The target was Killer protein from an Acidobacteriota bacterium.

Target sequence: MGNDSSFKHKGLRGFFETNSKRGIPPELSTRLRDRLDVIDAASTLEDIALPHFGLHELKGRRAGTWAVKVNKNWRLTFIFADGDASDVDFEDYH

Starting minibinder sequence: MTVPELKVLTNEYIAEVKAKREKLAPNDPNMRDDFNAHIDVANEILKIKDADEMERKFRRLEKQFKILMPEVLAALAQ

Structure prediction before any mutation:
């Protein structure tokens, strides 16, 4: 997760790479850091499957995209293949 | 370990997590949901019949709770 294609959310890239909170809700920074670090270190999806993360695959046209819960309103979404996360985004539940 | 012994440990874990939830997150629905997720997995572990599978999943849950606790403590220090 270190190249330009790894993140869709621009504030999230800056946060992951430099700990800059610009574009990040400051109250979620610890939860975001913890989740991003686990996702970055993971070799398999099982490594991300902590109970409080609520890991699940999205349905329908978003099949192939995985989500982890940040709080009741926000989630991280990503593609995961061969130990690499890409298209990492931070989005509101709809 | 035997299934009865693992049930004792798993129930003690549930009690400890519930106590931490009430002490640390009395008014925080998001943090309470995090504790509840761990309790829910522990309740599923109680249904496992094979001792080796039960022990493996319980030990994994213990390690996963250690990842949750620093997050909780950091939030409370703010």
């Amino acid at each position: 997760m270190g190249n330009d294609s790894s993140f869709k959310h621009k504030g999230l890239r800056g946060f992951f790479e430099t700990n800059s909170k610009r574009g990040i809700p400051p109250e979620l920074s610890t939860r975001l850091r913890d989740r991003l670090d686990v996702i970055d270190a993971a070799s398999t999806l099982e490594d991300i499957a902590l109970p409080h993360f609520g890991l699940h695959e999205l349905k329908g046209r978003r099949a192939g995209t995985w989500a982890v819960k940040v709080n009741k309103n926000w989630r991280l979404t990503f593609i995961f293949a061969d130990g690499d996360a890409s298209d990492v985004d931070f989005e509101d539940y709809h | 370990m035997t299934v009865p012994e693992l049930k004792v440990l798993t129930n003690e874990y549930i009690a400890e997590v519930k106590a931490k939830r009430e002490k640390l997150a009395p008014n925080d629905p998001n943090m309470r949901d995090d504790f509840n997720a761990h309790i829910d997995v522990a309740n599923e572990i109680l249904k496992i019949k094979d001792a080796d599978e039960m022990e493996r999943k319980f030990r994994r849950l213990e390690k996963q709770f250690k990842i949750l606790m620093p997050e909780v403590l950091a939030a409370l220090a703010q």

Everything said here about structures and binding comes from computed predictions, not from measurements.

The first mutant gave the binder phenylalanine in place of Ala37 and glycine in place of Glu71, and predicted binding was much weaker than for the parent sequence, the best design at that point. Ala37, in the binder's second helix, had rested against target Pro51 and His52, while Glu71, in the third, lay near the like-charged target Asp34. The mutant could not be placed reliably on the target. Crowding by the ring or a helix loosened by glycine might have been responsible.

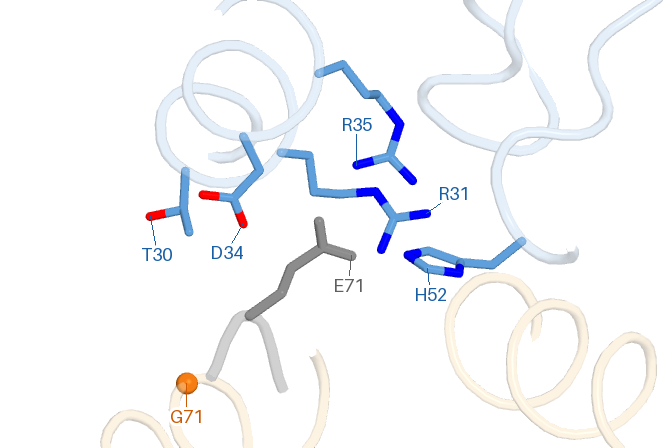
Glycine in place of Glu71, laid onto the parent's pose near target Arg31, Asp34 and His52, with the old side chain gray, the new one orange and target residues blue. Here and below, any dashes link polar atoms that lie close in one sampled model; a bond that most other predictions lack is treated as absent in the text.

With methionine in place of binder His38, predicted binding was far weaker. This second-helix histidine had lain against target Pro51 and His52 and formed a hydrogen bond with the latter. No dependable pose emerged, suggesting that a flexible chain was a poor substitute for a flat ring.

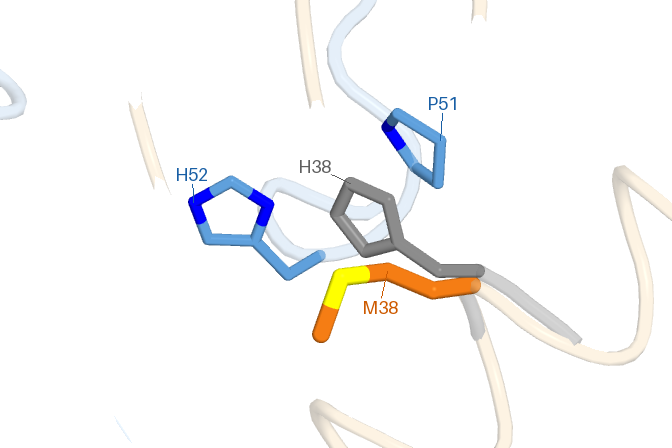
Methionine in place of His38, laid onto the parent's pose beside target Pro51 and His52.

Tyrosine in place of Leu61, together with lysine in place of Glu71, also weakened predicted binding greatly. Binder Leu61, in the third helix, had only grazed target Pro51. Lysine might in principle have complemented target Asp34, but the complex was too uncertain to show what either replacement did.

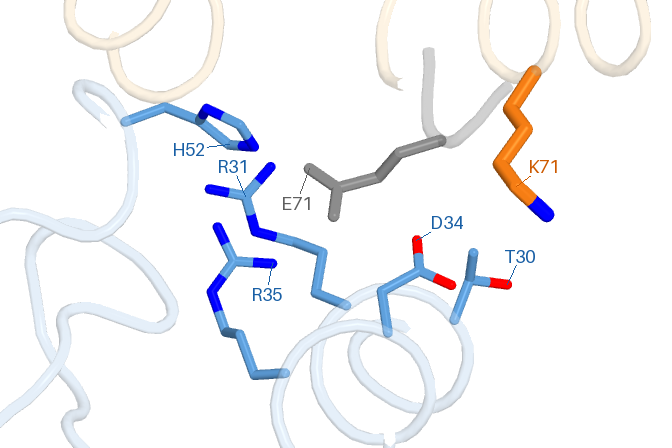
Lysine in place of Glu71, laid onto the parent's pose near target Arg31, Asp34 and His52.

Next came leucine in place of Ala37 and aspartate in place of Glu71, and predicted binding was again much weaker, with no trustworthy pose. Aspartate retained the negative charge, and leucine added bulk where the binder had met target Pro51 and His52. Space at position 37 may have been limited, though the paired replacements left that unproven.

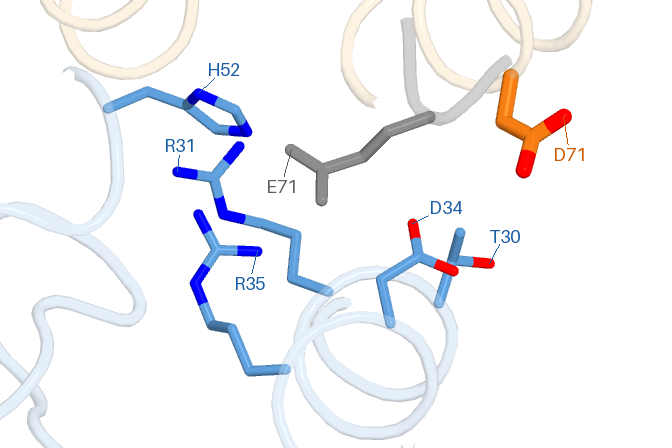
Aspartate in place of Glu71, laid onto the parent's pose near target Arg31, Asp34 and His52.

Asparagine in place of binder His38 made predicted binding far weaker and left the pose unresolved. Asparagine can form hydrogen bonds, but it has no ring to set against target Pro51 and His52. Taken with methionine, this pointed to the ring's shape as the useful feature.

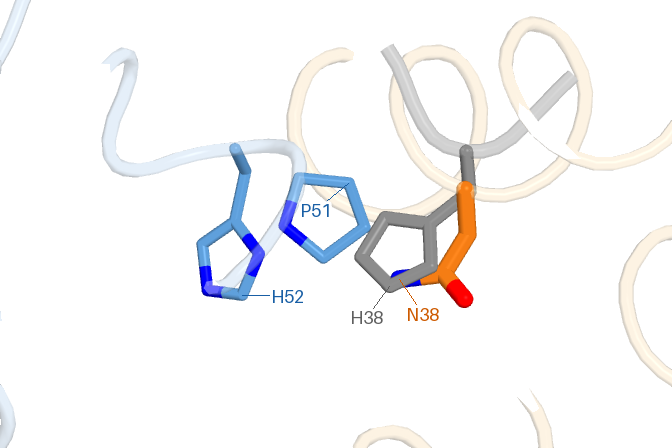
Asparagine in place of His38, with target Pro51 and His52.

When the binder carried leucine in place of Asp34, predicted binding became much weaker. That second-helix aspartate had formed a salt bridge with target Arg31 and touched target His52. Leucine could not pair with the arginine's charge, a likely reason why no convincing complex appeared.

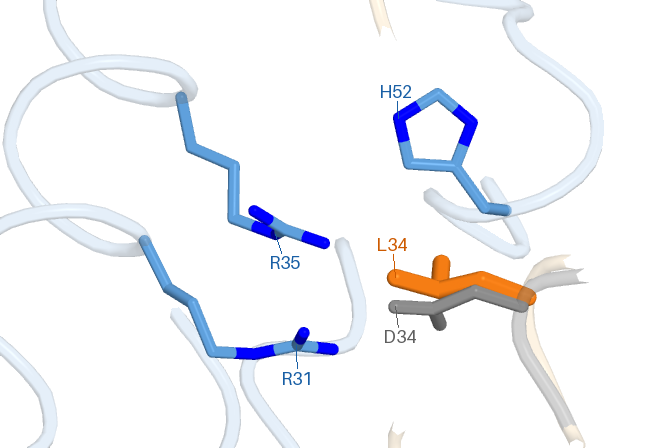
Leucine in place of binder Asp34, laid onto the parent's pose near target Arg31, Arg35 and His52.

With aspartate in place of binder Asn30, predicted binding was much stronger. The asparagine, in the second helix, had merely brushed target Asn71 and Lys72. Aspartate settled against Asn71, a strand residue, and made a hydrogen bond to it. Its negative charge probably also suited the nearby target Arg31 and Lys72. This mutant became the parent sequence.

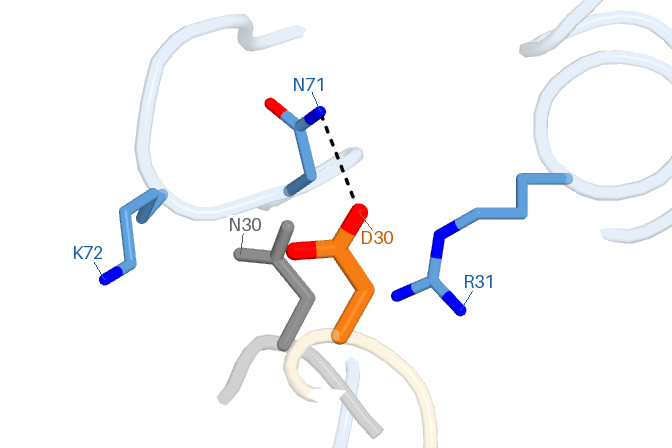
Aspartate in place of Asn30, with target Arg31, Asn71 and Lys72.

The next mutant had tryptophan in place of Asp30 and glutamine in place of Leu68, and its predicted binding was far weaker. Tryptophan lay against target Leu28, Arg31 and Asn71, trading the hydrogen bond to Asn71 for a backbone one with Arg31. Binder Leu68, in the third helix, had touched target His52, whereas glutamine turned to target Asp34, Leu50 and Phe53. The pose shifted, binder Asp34 and His38 lost their hold on target His52, and binder Asp34 approached the like-charged target Asp34. New contacts elsewhere apparently did not compensate.

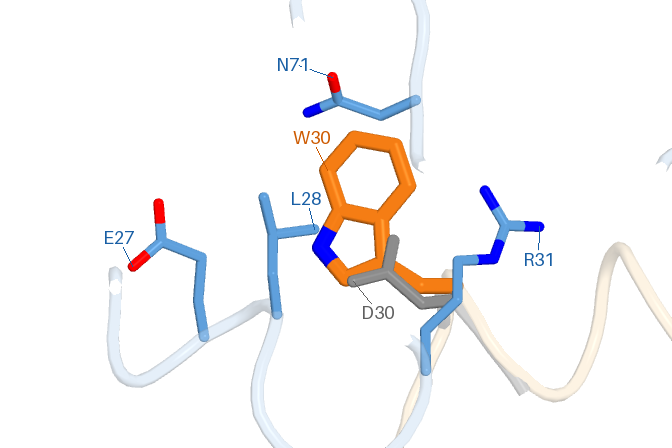
Tryptophan in place of Asp30, with the old binder laid onto the new pose near target Glu27, Leu28, Arg31 and Asn71.

Histidine in place of Asp30, with alanine in place of Ile67, likewise gave much weaker predicted binding. Histidine touched target Lys72 instead of bonding to Asn71, and alanine, in the third helix, scarcely reached target Leu50, which isoleucine had covered. Binder Asp34 exchanged a salt bridge with target Arg35 for one with Lys69, and binder Ala37 left target His52. Either the lost acid or the lost hydrophobic bulk could have been to blame.

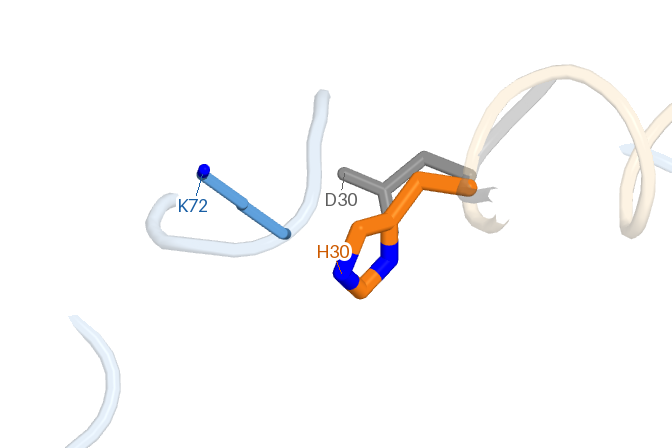
Histidine in place of Asp30, with the old binder laid onto the new pose near target Lys72.

Predicted binding was stronger with tyrosine in place of His38 and glutamine in place of Glu71. Tyrosine preserved the ring contact with target Pro51 and His52, along with the hydrogen bond to His52. The glutamate had no lasting contact in this parent, but neutral glutamine lay against target Asp34 and formed a hydrogen bond with His52. Binder Asp30 also reached target Arg31, while binder Arg60 lost its hydrogen bond to the target Glu46 backbone. The gain could not be assigned to either replacement alone, and both joined Asp30 in the new parent sequence.

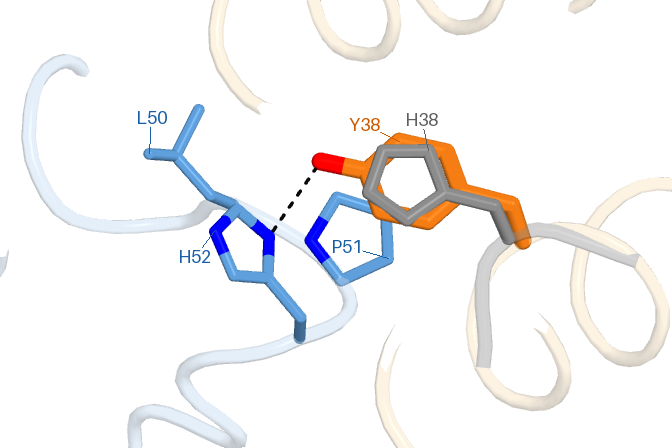
Tyrosine in place of His38, with target Leu50, Pro51 and His52.

Glutamine in place of binder Met31 left predicted binding about the same. Both side chains at this second-helix position only skimmed target Arg31, so their chemistry seemed to matter little. The parent sequence was kept.

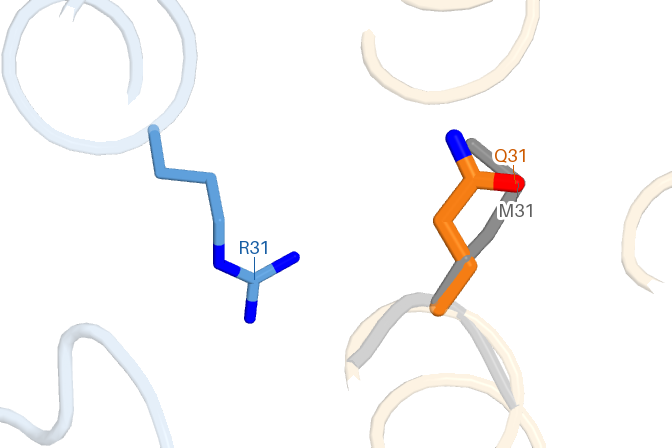
Glutamine in place of Met31, with target Arg31.

Methionine in place of binder Gln71 also produced essentially unchanged predicted binding and was not adopted. It gave up the hydrogen bond to target His52, stayed against target Asp34 and reached Phe53. The hydrogen bond thus appeared replaceable by nonpolar contact.

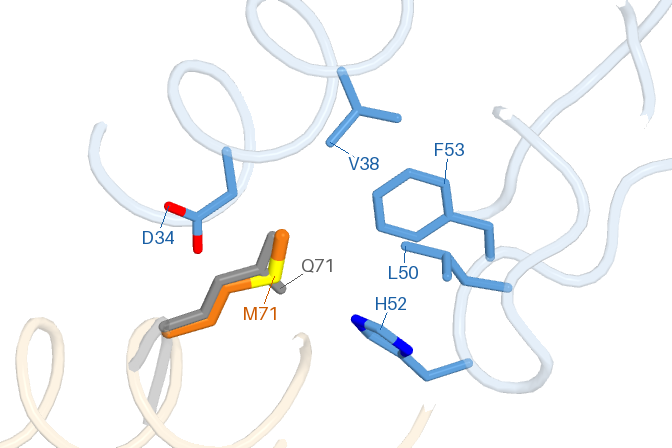
Methionine in place of Gln71, with target Asp34, Val38, Leu50, His52 and Phe53.

For tyrosine in place of Arg60 and tryptophan in place of Gln64, both in the binder's third helix, predicted binding was much weaker. Tyrosine hardly met target Glu46, against which arginine had rested. Tryptophan retained contact with target Leu50 and Pro51 and added Glu46 and Asp47, but lacked glutamine's hydrogen bond to the Ala49 backbone. That bond may have been worth more than the extra surface.

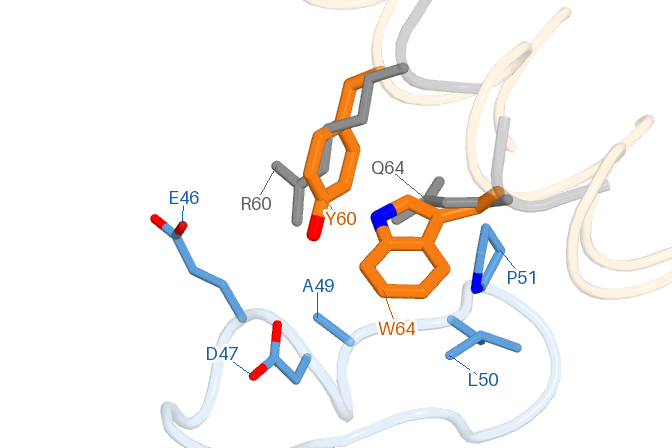
Tryptophan in place of Gln64 and tyrosine in place of Arg60, with target Glu46, Asp47, Ala49, Leu50 and Pro51.

Lysine in place of Ala37, combined with tryptophan in place of Tyr38, left predicted binding far weaker. Both still met target Pro51 and His52, and the hydrogen bond from position 38 survived, but lysine brought its positive charge near target Lys69. Although binder Asp33 gained a salt bridge with Lys69, binder Gln64, Ile67 and Gln71 lost contacts with target Pro51, Leu50 and His52, respectively. The added bulk may have pushed the third helix away.

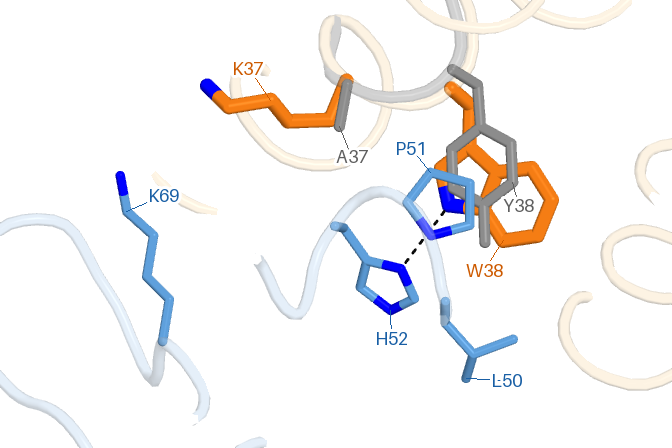
Tryptophan in place of Tyr38 and lysine in place of Ala37, with target Leu50, Pro51, His52 and Lys69.

Predicted binding hardly moved with glutamine in place of binder Pro70. Neither residue at this third-helix position engaged the target consistently, and the parent sequence stood.

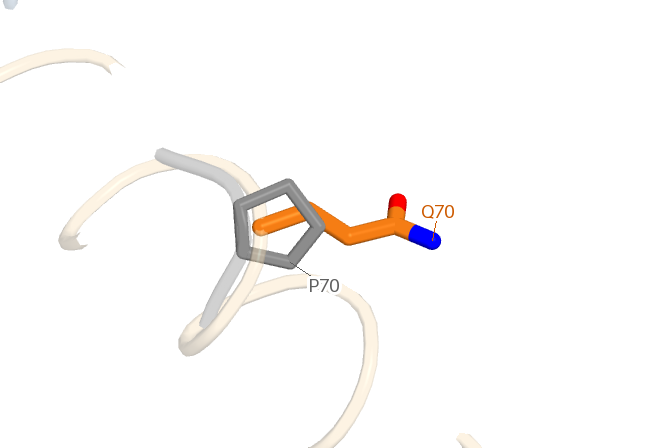
Glutamine in place of Pro70, with no target residue close enough to be drawn.

With phenylalanine in place of Tyr38 and serine in place of Arg60, predicted binding was again similar, and neither was carried forward. Phenylalanine stayed against target Pro51 and His52 without a hydrogen bond, and serine gave up the contact with target Glu46. Unless the effects cancelled, the ring mattered more than its hydroxyl, and Arg60 was dispensable.

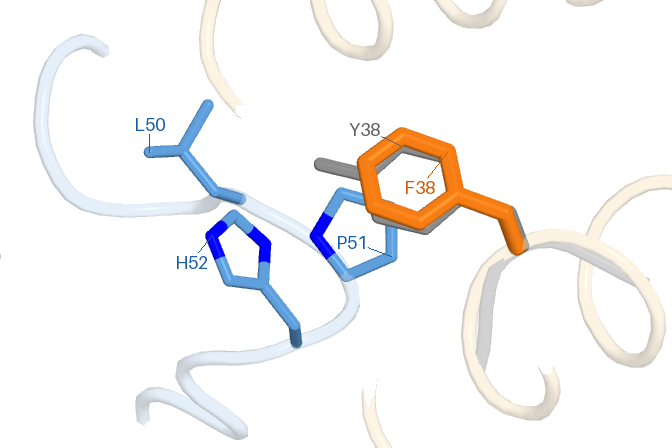
Phenylalanine in place of Tyr38, with target Leu50, Pro51 and His52.

The best design overall therefore carried Asp30, Tyr38 and Gln71. Its interface was confidently modelled, and its predicted binding was much stronger than at the start.

Final sequence: MTVPELKVLTNEYIAEVKAKREKLAPNDPDMRDDFNAYIDVANEILKIKDADEMERKFRRLEKQFKILMPQVLAALAQ

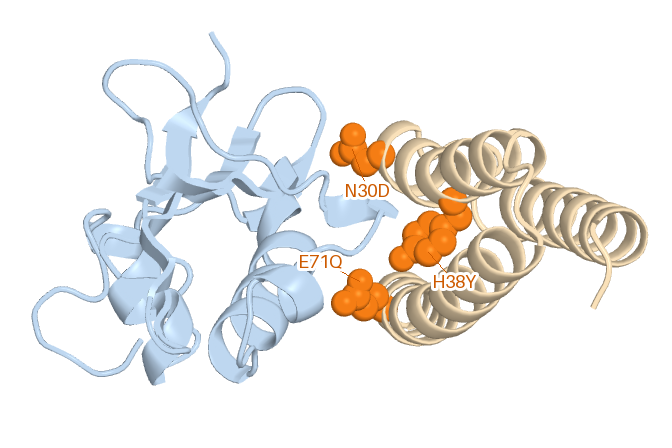
The whole final complex, with the target pale blue, the binder pale orange and the side chains that differ from the start as orange spheres.

In sum, the predictions favored a binder that enclosed target Leu50, Pro51 and His52 between two helices. On one side, that meant a small alanine at binder position 37 and an aromatic ring such as tyrosine or phenylalanine at 38, with Val41 alongside. On the other, it meant hydrophobic Ile67 and Leu68, with Gln64 bonding to the target Ala49 backbone, although these were never varied alone. Acids were favored at binder positions 30 and 34, the first beside target Arg31 and Asn71, the second paired with target Arg31 and Arg35. Neutral glutamine or methionine suited binder position 71, opposite target Asp34, while positions 31, 70 and probably 60 showed some freedom. The predictions argued against removing either acid or the ring at 38 and, less certainly because the replacements came in pairs, against enlarging position 37, putting tryptophan at 64 or trimming the contacts of 67 and 68.